# A nanobody against bacterial gluconokinase

## The starting interface

The starting design was a 117-residue nanobody (VHH) that sat against bacterial gluconokinase using all three CDR loops and part of its framework.

Target sequence: MLNTSKVFVVMGISGTGKSTVGKMLAKKLKINFYDGDDFHPKENIQKMSTGKALNDEDRHGWLVELNTLAKKQKFMGAVIACSALKQKYRDTLAQDMGTDLIFVHLEGSFELVKSRLENRKGHFMPVKLLQSQFDSLEPPKDAITVSVAENPDKILKAILKKLSISDKQSG

Starting nanobody: QVQLQESGGGLVQAGGSLRLSCKASGIILSRTLSTWYRQAPGKERELVALIAKTGITNTVDSVKGRFTISRDNVQNTVYLEMNNLKPEDTAVYYCNAYDFRTEEAYWGQGTQVTVSS

In silico complex, binder last:
């Protein structure tokens, strides 16, 4: 098993399983899991409670808090779930982390994610909002990318395989 | 349809205790940012306590040590345990749930808490 002092950011569109896969990865690597949604500053919480959308300035303060968390955890390692759809968000998250922070992109096609959301009882996401997230996504070029077409156990195995391949090539 | 129903309010003497409940239907509270707000007469609605998706909680300084927020995922209910109540805690208490997936916020109708001196 890889024992790493890396911080992993599990990113992707809503409905791709960031929390589920992130918790499984953290358990496998024996490091802590953090949900990025838990780290919004008070101002964002109040704005969200009124149903107002967060803008990029609102997100910046939040992403700085997550970067602070990542720096605190870099010697012990951590997994952080955060959608991180735009490159500038990822740049803030990774500030001063160098190679100690790795993005893991959970990638699903629009139709796959839409199908999964439509099949979940008591939980709706408007197609327009899902499309907006896909339109916002700037695919990362330096991430470990895995498809979410499989079940979470197979997704986890794919992540670990790509981490292991990277280690062997550098070793 | 999403519905939030508060209960447990009432009249209590200073120093007393109440437990507020917010039962949800049409939304899974363990997937939300759940908050309690309160609004005293003539004042703006203010944040009191929150519980995050992972169960991390926070309370504002004015009620820290006296109020505790918690969640029962089986009952799909968020609670506010209020101890050592003071007259200034008199307000209508509102439950709010924010769904990170839909980016929608939902409010309950509110429950009155009145603390007599």
């Amino acid at each position: 098993m890889l024992n790493t002092s890396k911080v992993f950011v599990v990113m992707g569109i809503s409905g791709t399983g960031k929390s589920t896969v992130g918790k499984m990865l953290a358990k496998k690597l024996k490091i802590n899991f953090y949900d990025g949604d838990d780290f919004h500053p008070k101002e964002n919480i109040q704005k969200m409670s009124t149903g107002k959308a967060l803008n990029d300035e609102d997100r910046h303060g939040w992403l700085v808090e997550l970067n602070t968390l990542a720096k605190k955890q870099k010697f012990m390692g951590a997994v952080i779930a955060c959608s991180a759809l735009k490159q500038k968000y990822r740049d803030t998250l990774a500030q001063d982390m160098g190679t100690d922070l790795i993005f893991v992109h959970l990638e699903g096609s629009f139709e796959l994610v839409k199908s999964r959301l439509e099949n979940r009882k008591g939980h709706f996401m408007p197609v327009k909002l899902l499309q907006s997230q896909f339109d916002s996504l700037e695919p990362p070029k330096d991430a470990i990318t895995v498809s979410v077409a499989e079940n979470p156990d197979k997704i986890l195995k794919a992540i670990l395989k790509k981490l292991s391949i990277s280690d062997k090539q550098s070793g | 349809q999403v519905q939030l129903q508060e209960s447990g309010g009432g009249l209590v003497q200073a120093g007393g205790s109440l437990r507020l409940s917010c039962k949800a239907s049409g939304i899974i509270l363990s997937r939300t940012l759940s908050t309690w707000y309160r609004q005293a007469p003539g004042k703006e609605r203010e944040l009191v306590a929150l519980i995050a998706k992972t169960g991390i909680t926070n309370t504002v300084d004015s009620v820290k040590g006296r109020f505790t927020i918690s969640r029962d995922n089986v009952q799909n209910t968020v609670y506010l345990e209020m101890n050592n109540l003071k007259p200034e805690d008199t307000a209508v208490y509102y439950c709010n749930a924010y769904d990170f997936r839909t980016e929608e916020a939902y409010w309950g109708q509110g429950t009155q808490v009145t603390v007599s001196s």

Numbering runs sequentially along each chain, not by an antibody scheme, and target residues are always labelled as such. All structures and binding effects here were computed, and none was measured.

In CDR2, K53 formed salt bridges with target D35 and D37, while A52, T54 and I56 gathered around target D38. L33, L47 and L50 lay against the target helix bearing K42 and I45, and Y37 and N96 hydrogen-bonded to target S49. In CDR3, Y98 and F100 covered target M48, and R101 and T102 reached target L117, H123 and M125. Both R31 and R101 sat near the like charge of target R120.

Each candidate was made from the best design so far, called the parent, and compared with it.

## Across the CDR loops

After I27N, K53H, N96L and F100Y, the binder was predicted to bind far more loosely. No reliable pose emerged, so the new contacts are unknown. Histidine is shorter than lysine and mostly neutral, and probably could not keep the salt bridges to target D35 and D37. Leucine also lacks the amide that N96 offered the backbone of target S49.

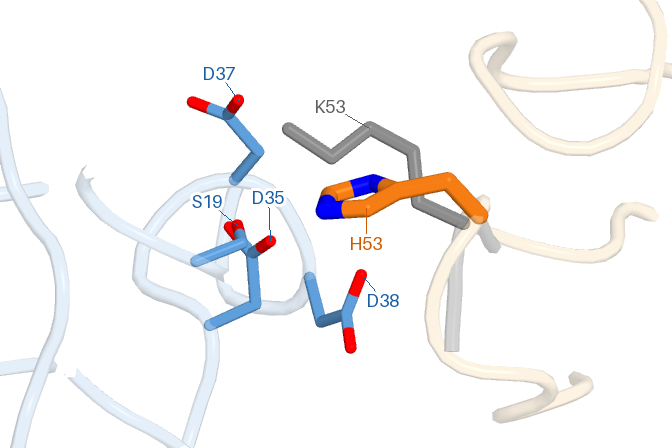
K53H, laid onto the parent's pose near target D35, D37 and D38, with the old side chain gray, the new one orange and target residues blue. Here and below, any dashes link polar atoms that lie close in one sampled model; a bond that most other predictions lack is treated as absent in the text.

The next candidate combined G26R, T35G, D99N and T102K, which sharply lowered predicted affinity. R26, G35 and N99 found no lasting partners, though their predecessors had only grazed the target. Position 102 moved from target M125 to F124, and I56 left target D38. These modest changes do not readily explain so large a loss.

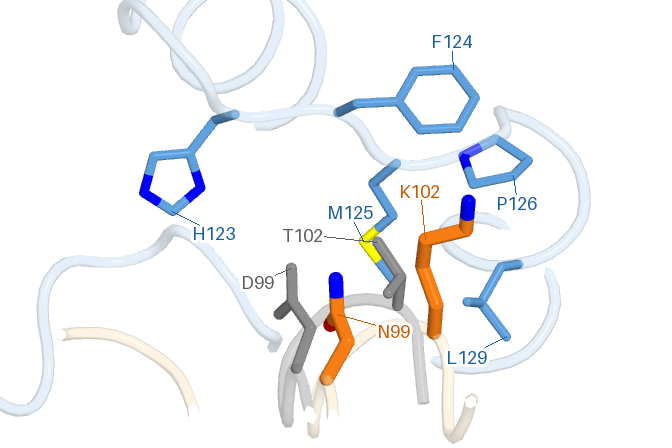
T102K and D99N beside target H123, F124 and M125.

With T54N, F100Y and R101E, affinity was expected to fall. E101 replaced repulsion from target R120 with a salt bridge, and Y100 kept the packing on target D37 and M48. However, position 54 lost its hydrogen bond to target D38, as did the K53 backbone, and L50 and A52 lost their packing. A loosened CDR2 may have outweighed the better charge pairing.

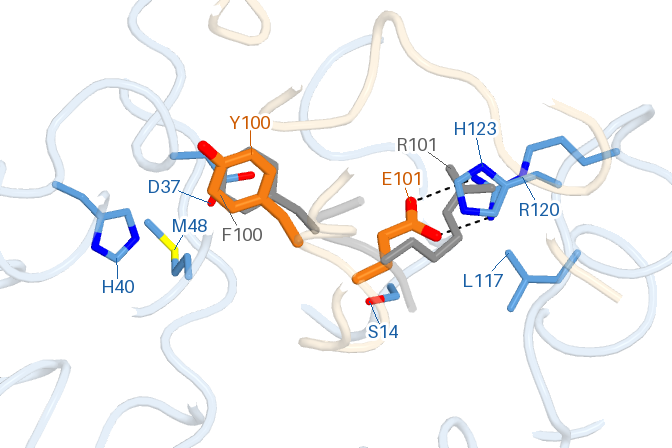
R101E and F100Y with target D37, M48 and R120.

The binder bearing L33A, F100I, R101Y and T102I was predicted to stick far worse than the parent. The model could not place it with confidence. Trimming L33 and removing the F100 ring may have left target I45 and M48 poorly covered, but no one mutation could be blamed.

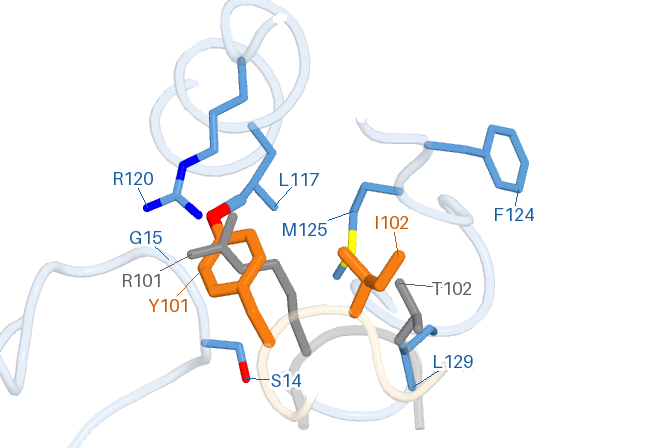
R101Y and T102I near target L117, R120 and M125.

After L33P, K53H, Y98R and F100M, computed binding was far weaker, again with no dependable pose. This set removed the lysine facing target D35 and D37 along with the aromatic rings on target M48. Proline may also have distorted the backbone beside target I45.

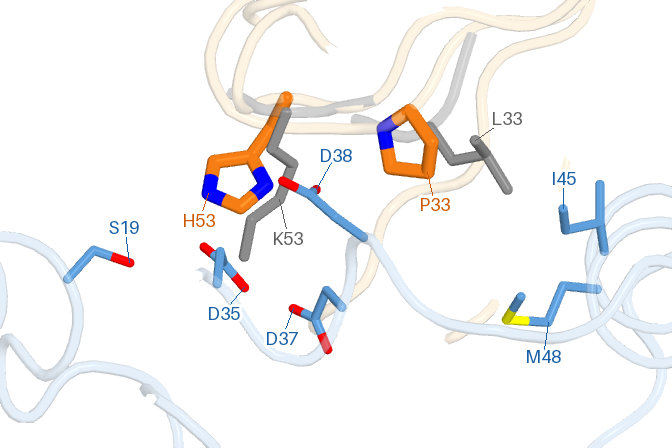
K53H and L33P, laid onto the parent's pose near target D35, D37 and I45.

## CDR3 and its neighbours

T102F on its own lowered predicted affinity steeply. Threonine had rested on target M125, whereas the ring reached target S14, P126, L129, L130 and Q133. The whole pose shifted: L33 left target I45, A52 left target D38, and Y37 lost its hydrogen bond to target S49. The bulky ring apparently gained local packing at the expense of the rest of the interface.

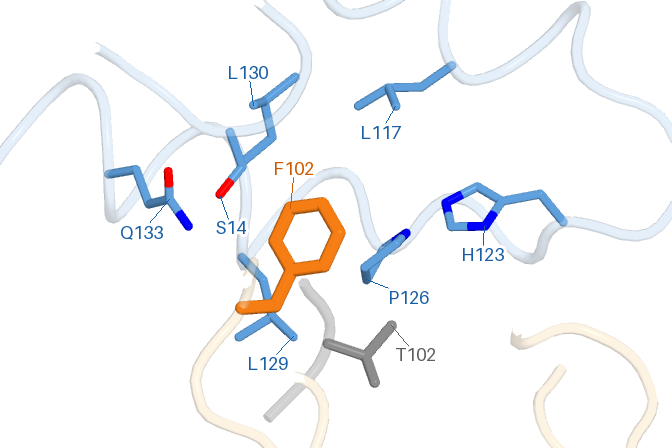
T102F among target S14, P126, L129, L130 and Q133.

With T32S, T54S and R101E, affinity was expected to hold about steady, and the parent was retained. Position 32 still had no regular partner, and serine preserved hydrogen bonding to target D38. E101 again paired with target R120, but packing by I56 and position 54 on target D38 disappeared, possibly cancelling that benefit.

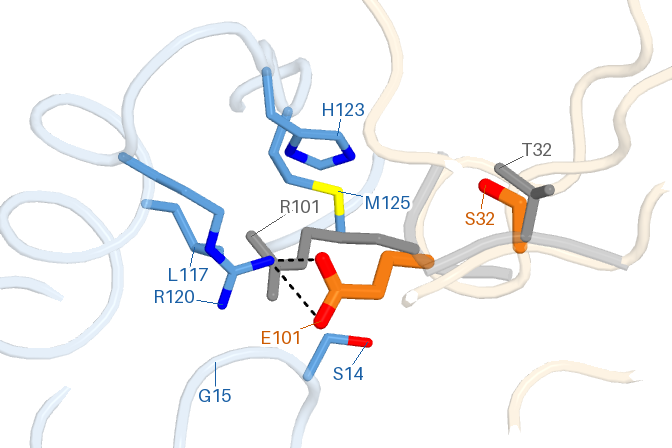
R101E and T32S, with target S14, R120 and H123.

The binder bearing only F100K was predicted to stick less well than the parent. Lysine gained a salt bridge to target D37 but gave up the ring's contact with target M48. K53 also lost its packing on target D37 and its backbone hydrogen bond to target D38. Covering the methionine seemed more valuable than adding charge beside an aspartate that K53 already served.

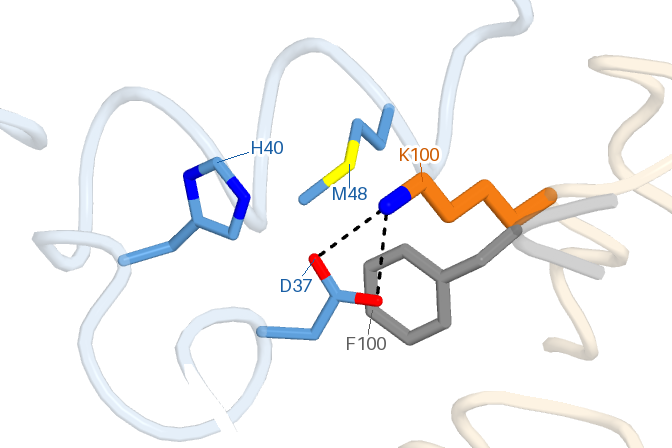
F100K beside target D37, H40 and M48.

After R31S, T35W and T102I, the modelled binding weakened. S31 removed a positive charge near target R120, and I102 extended from target M125 to L129. Where T35 had made only glancing contact, tryptophan pressed on target I45, M48 and S49. Its bulk may have displaced CDR2, since L50 and A52 lost their packing and K53 its backbone hydrogen bond.

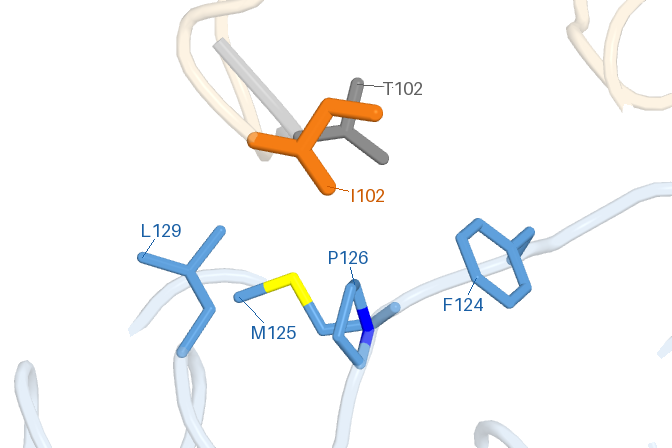
T102I near target M125, P126 and L129.

## The charged patches around target D38 and R120

Together, R31I, A52D and T54I greatly reduced predicted affinity, and no trustworthy pose was found. A52D put a negative charge where alanine had touched target D38, while T54I removed a hydroxyl that could bond to that aspartate. Either could plausibly have outweighed any relief from removing R31 near target R120.

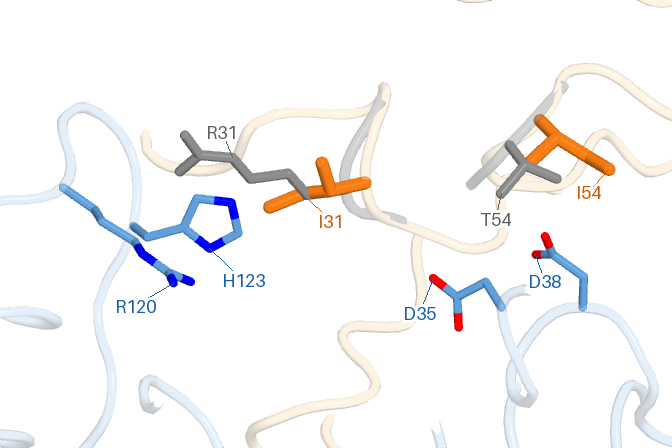
R31I and T54I with target D35, D38 and R120.

With G26E, R31S and D99E, expected affinity was essentially unchanged, so the parent stayed. The like-charge pairing with target R120 disappeared, but the new side chains merely brushed target G122 or H123. These positions appeared to be peripheral in this pose.

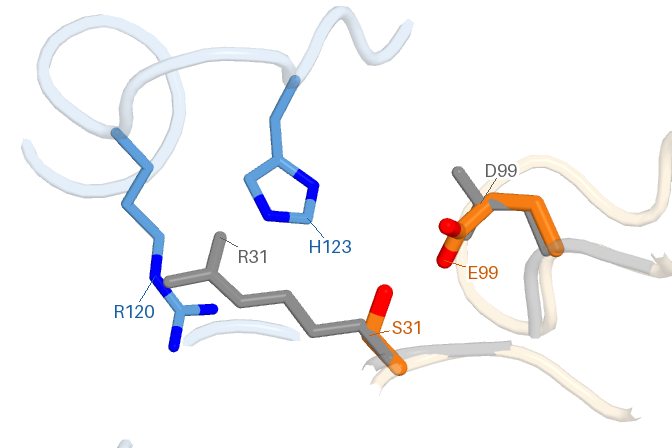
R31S and D99E near target R120 and H123.

The binder bearing A52R, R101E and E104T was predicted to stick better and became the parent. R52 kept alanine's packing on target D38 and added hydrogen bonds to the backbone of target D38 and H40. E101 turned repulsion from target R120 into a salt bridge and hydrogen-bonded to target H123 and Q133, while position 104 stayed out of the interface. R101E had not brought a gain in earlier combinations, so firmer CDR2 anchoring may have mattered, though neither mutation was tested alone.

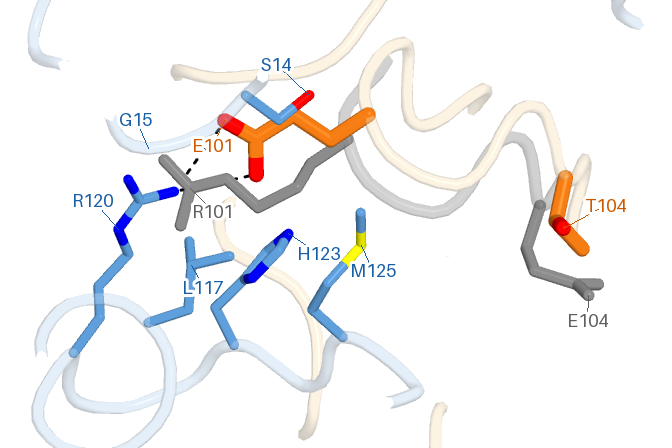
R101E and E104T, with target S14, R120 and H123.

## The helix face and surrounding loops

After T35I, Y98W, F100V and T102D, the binder was predicted to bind far more loosely than its new parent. Its placement was too uncertain to read contacts from. Enlarging Y98 while shrinking F100 may have spoiled the fit around target M48, and D102 put a charge where threonine had met hydrophobic target M125 and L129.

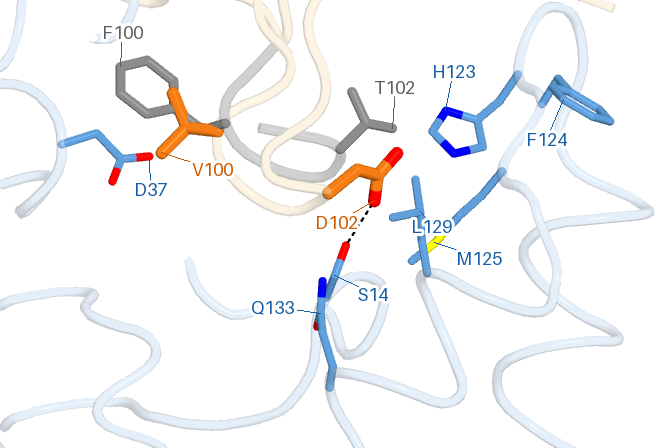
T102D and F100V with target D37, M125 and L129.

The combination of G26T, R31K, K53R and N96R cut computed affinity heavily and shifted the pose. R53 paired with target D35 and D38 instead of D35 and D37, and R96 bonded to the backbone of target M48 instead of S49. K31 lost touch with target R120, and I27 and I28 left target G122 and H123. The larger arginines may have pushed the binder out of register.

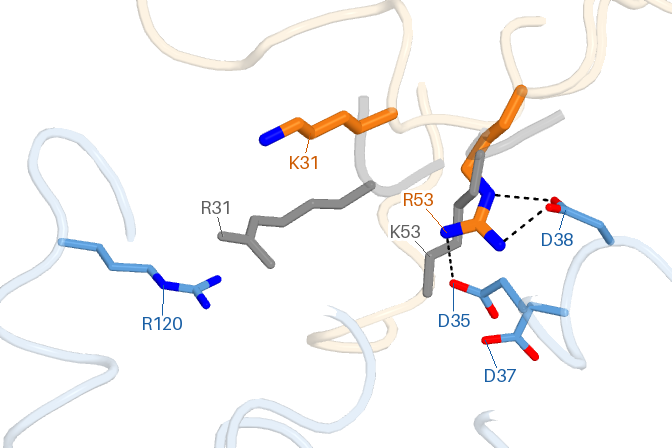
K53R and R31K with target D35, D37, D38 and R120.

With L33V alone, affinity was expected to rise, and this candidate became the parent. Valine still packed on target I45, while L47 gained target Q46, F100 gained target H40 and W107 reached target T50. Several contacts with target H123 were lost. The shorter side chain probably let the binder settle closer to the helix.

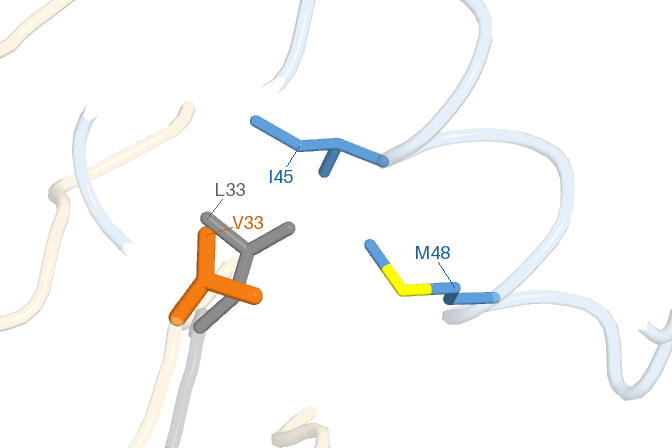
L33V beside target I45 and M48.

The binder bearing T35L, E101Y and A105Q was predicted to stick worse than the parent. Y101 packed on target L117, R120 and H123, but offered R120 a hydrogen bond in place of a salt bridge. L35 and Q105 both leaned on target S49, and Y37 lost its packing there. Lost charge pairing or crowding could account for the decline.

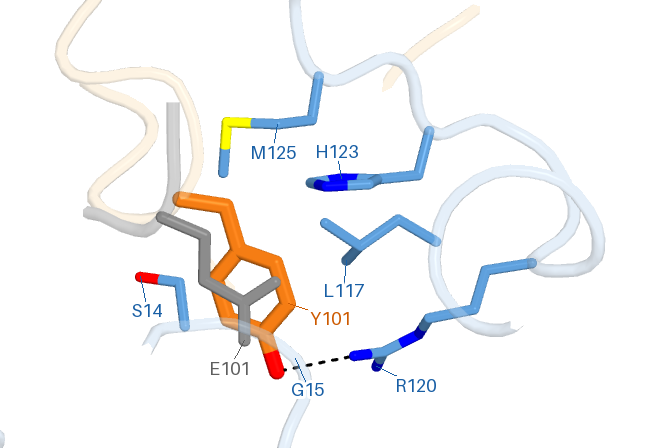
E101Y among target L117, R120 and H123.

After R31E, T54N, N58E and T102I, predicted binding tightened, and all four were carried forward. E31 removed a like charge near target R120 without forming a lasting contact. N54 kept threonine's hydrogen bonds to target D38, and the previously unengaged position 58 just reached target K42. Position 102 moved from target F124 and M125 to K121 and P126, while E101 gained hydrogen bonds to target S14 and G15. T54N and T102I had both appeared in weaker candidates, so the gain belongs to the combination.

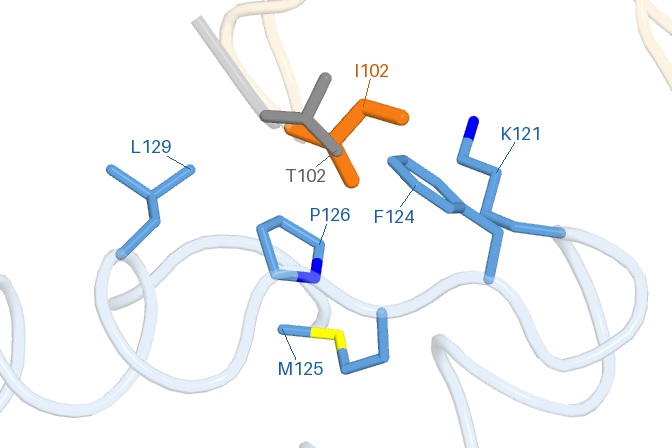
T102I near target K121, M125 and P126.

Adding N54R, F100R and I102Q lowered predicted affinity greatly. R54 still touched target D38 but lost the hydrogen bonds. R100 gained a salt bridge to target D37 and kept target M48, yet lost target H40. Q102 gave up the packing on target K121 and P126, and E101 lost its salt bridge to target K121. As with F100K, extra positive charge did not appear to repay what was lost.

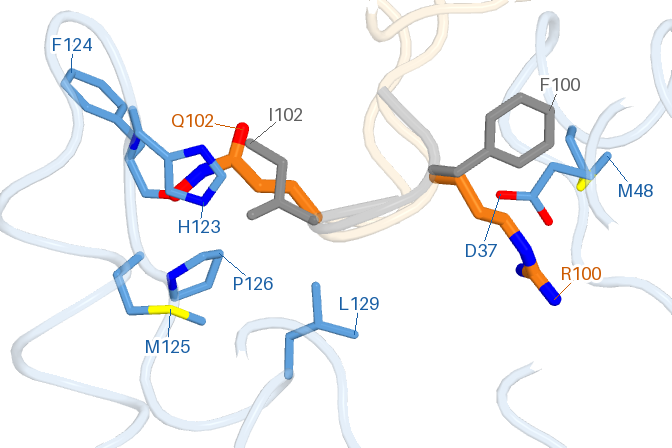
I102Q and F100R with target D37, M48 and P126.

## What this target wants

The best design overall carried R31E, L33V, A52R, T54N, N58E, R101E, T102I and E104T. It had a confidently modelled interface and was predicted to bind far better than the start.

Final nanobody: QVQLQESGGGLVQAGGSLRLSCKASGIILSETVSTWYRQAPGKERELVALIRKNGITETVDSVKGRFTISRDNVQNTVYLEMNNLKPEDTAVYYCNAYDFEIETAYWGQGTQVTVSS

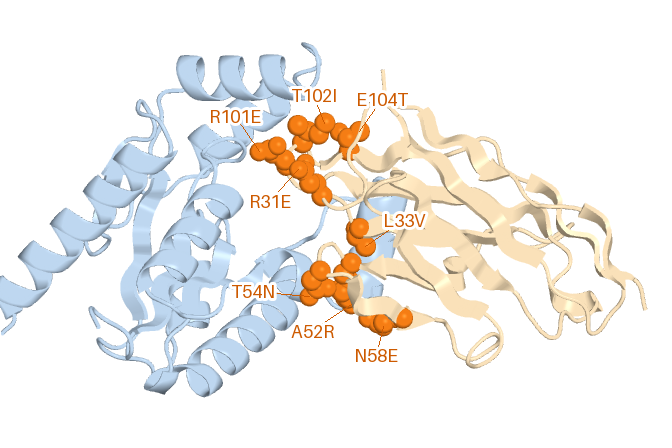
The final complex, with the target pale blue, the binder pale orange and side chains that differ from the start as orange spheres.

At target D35, D37 and D38, the predictions favor lysine at binder position 53, arginine at 52 and a small hydrogen-bonding side chain at 54. Opposite target R120 and K121 they favor negative charge, supplied by E101 and D99. Much of this evidence comes from combined mutations.

Along the target helix from K42 to T50, they favor compact hydrophobic packing from V33, L47 and L50, with Y37 and N96 hydrogen-bonding to target S49. Y98 and F100 provide aromatic cover for target M48, and a medium-sized isoleucine at 102 suits target P126.

The clearest things to avoid, each tested alone, are phenylalanine at 102 and lysine at 100. Less directly, the predictions argue against bulk at 35, an acid at 52, and replacing K53 or N96. A new contact was often a poor trade when it came with a looser hold on target D38 or the neighbouring helix.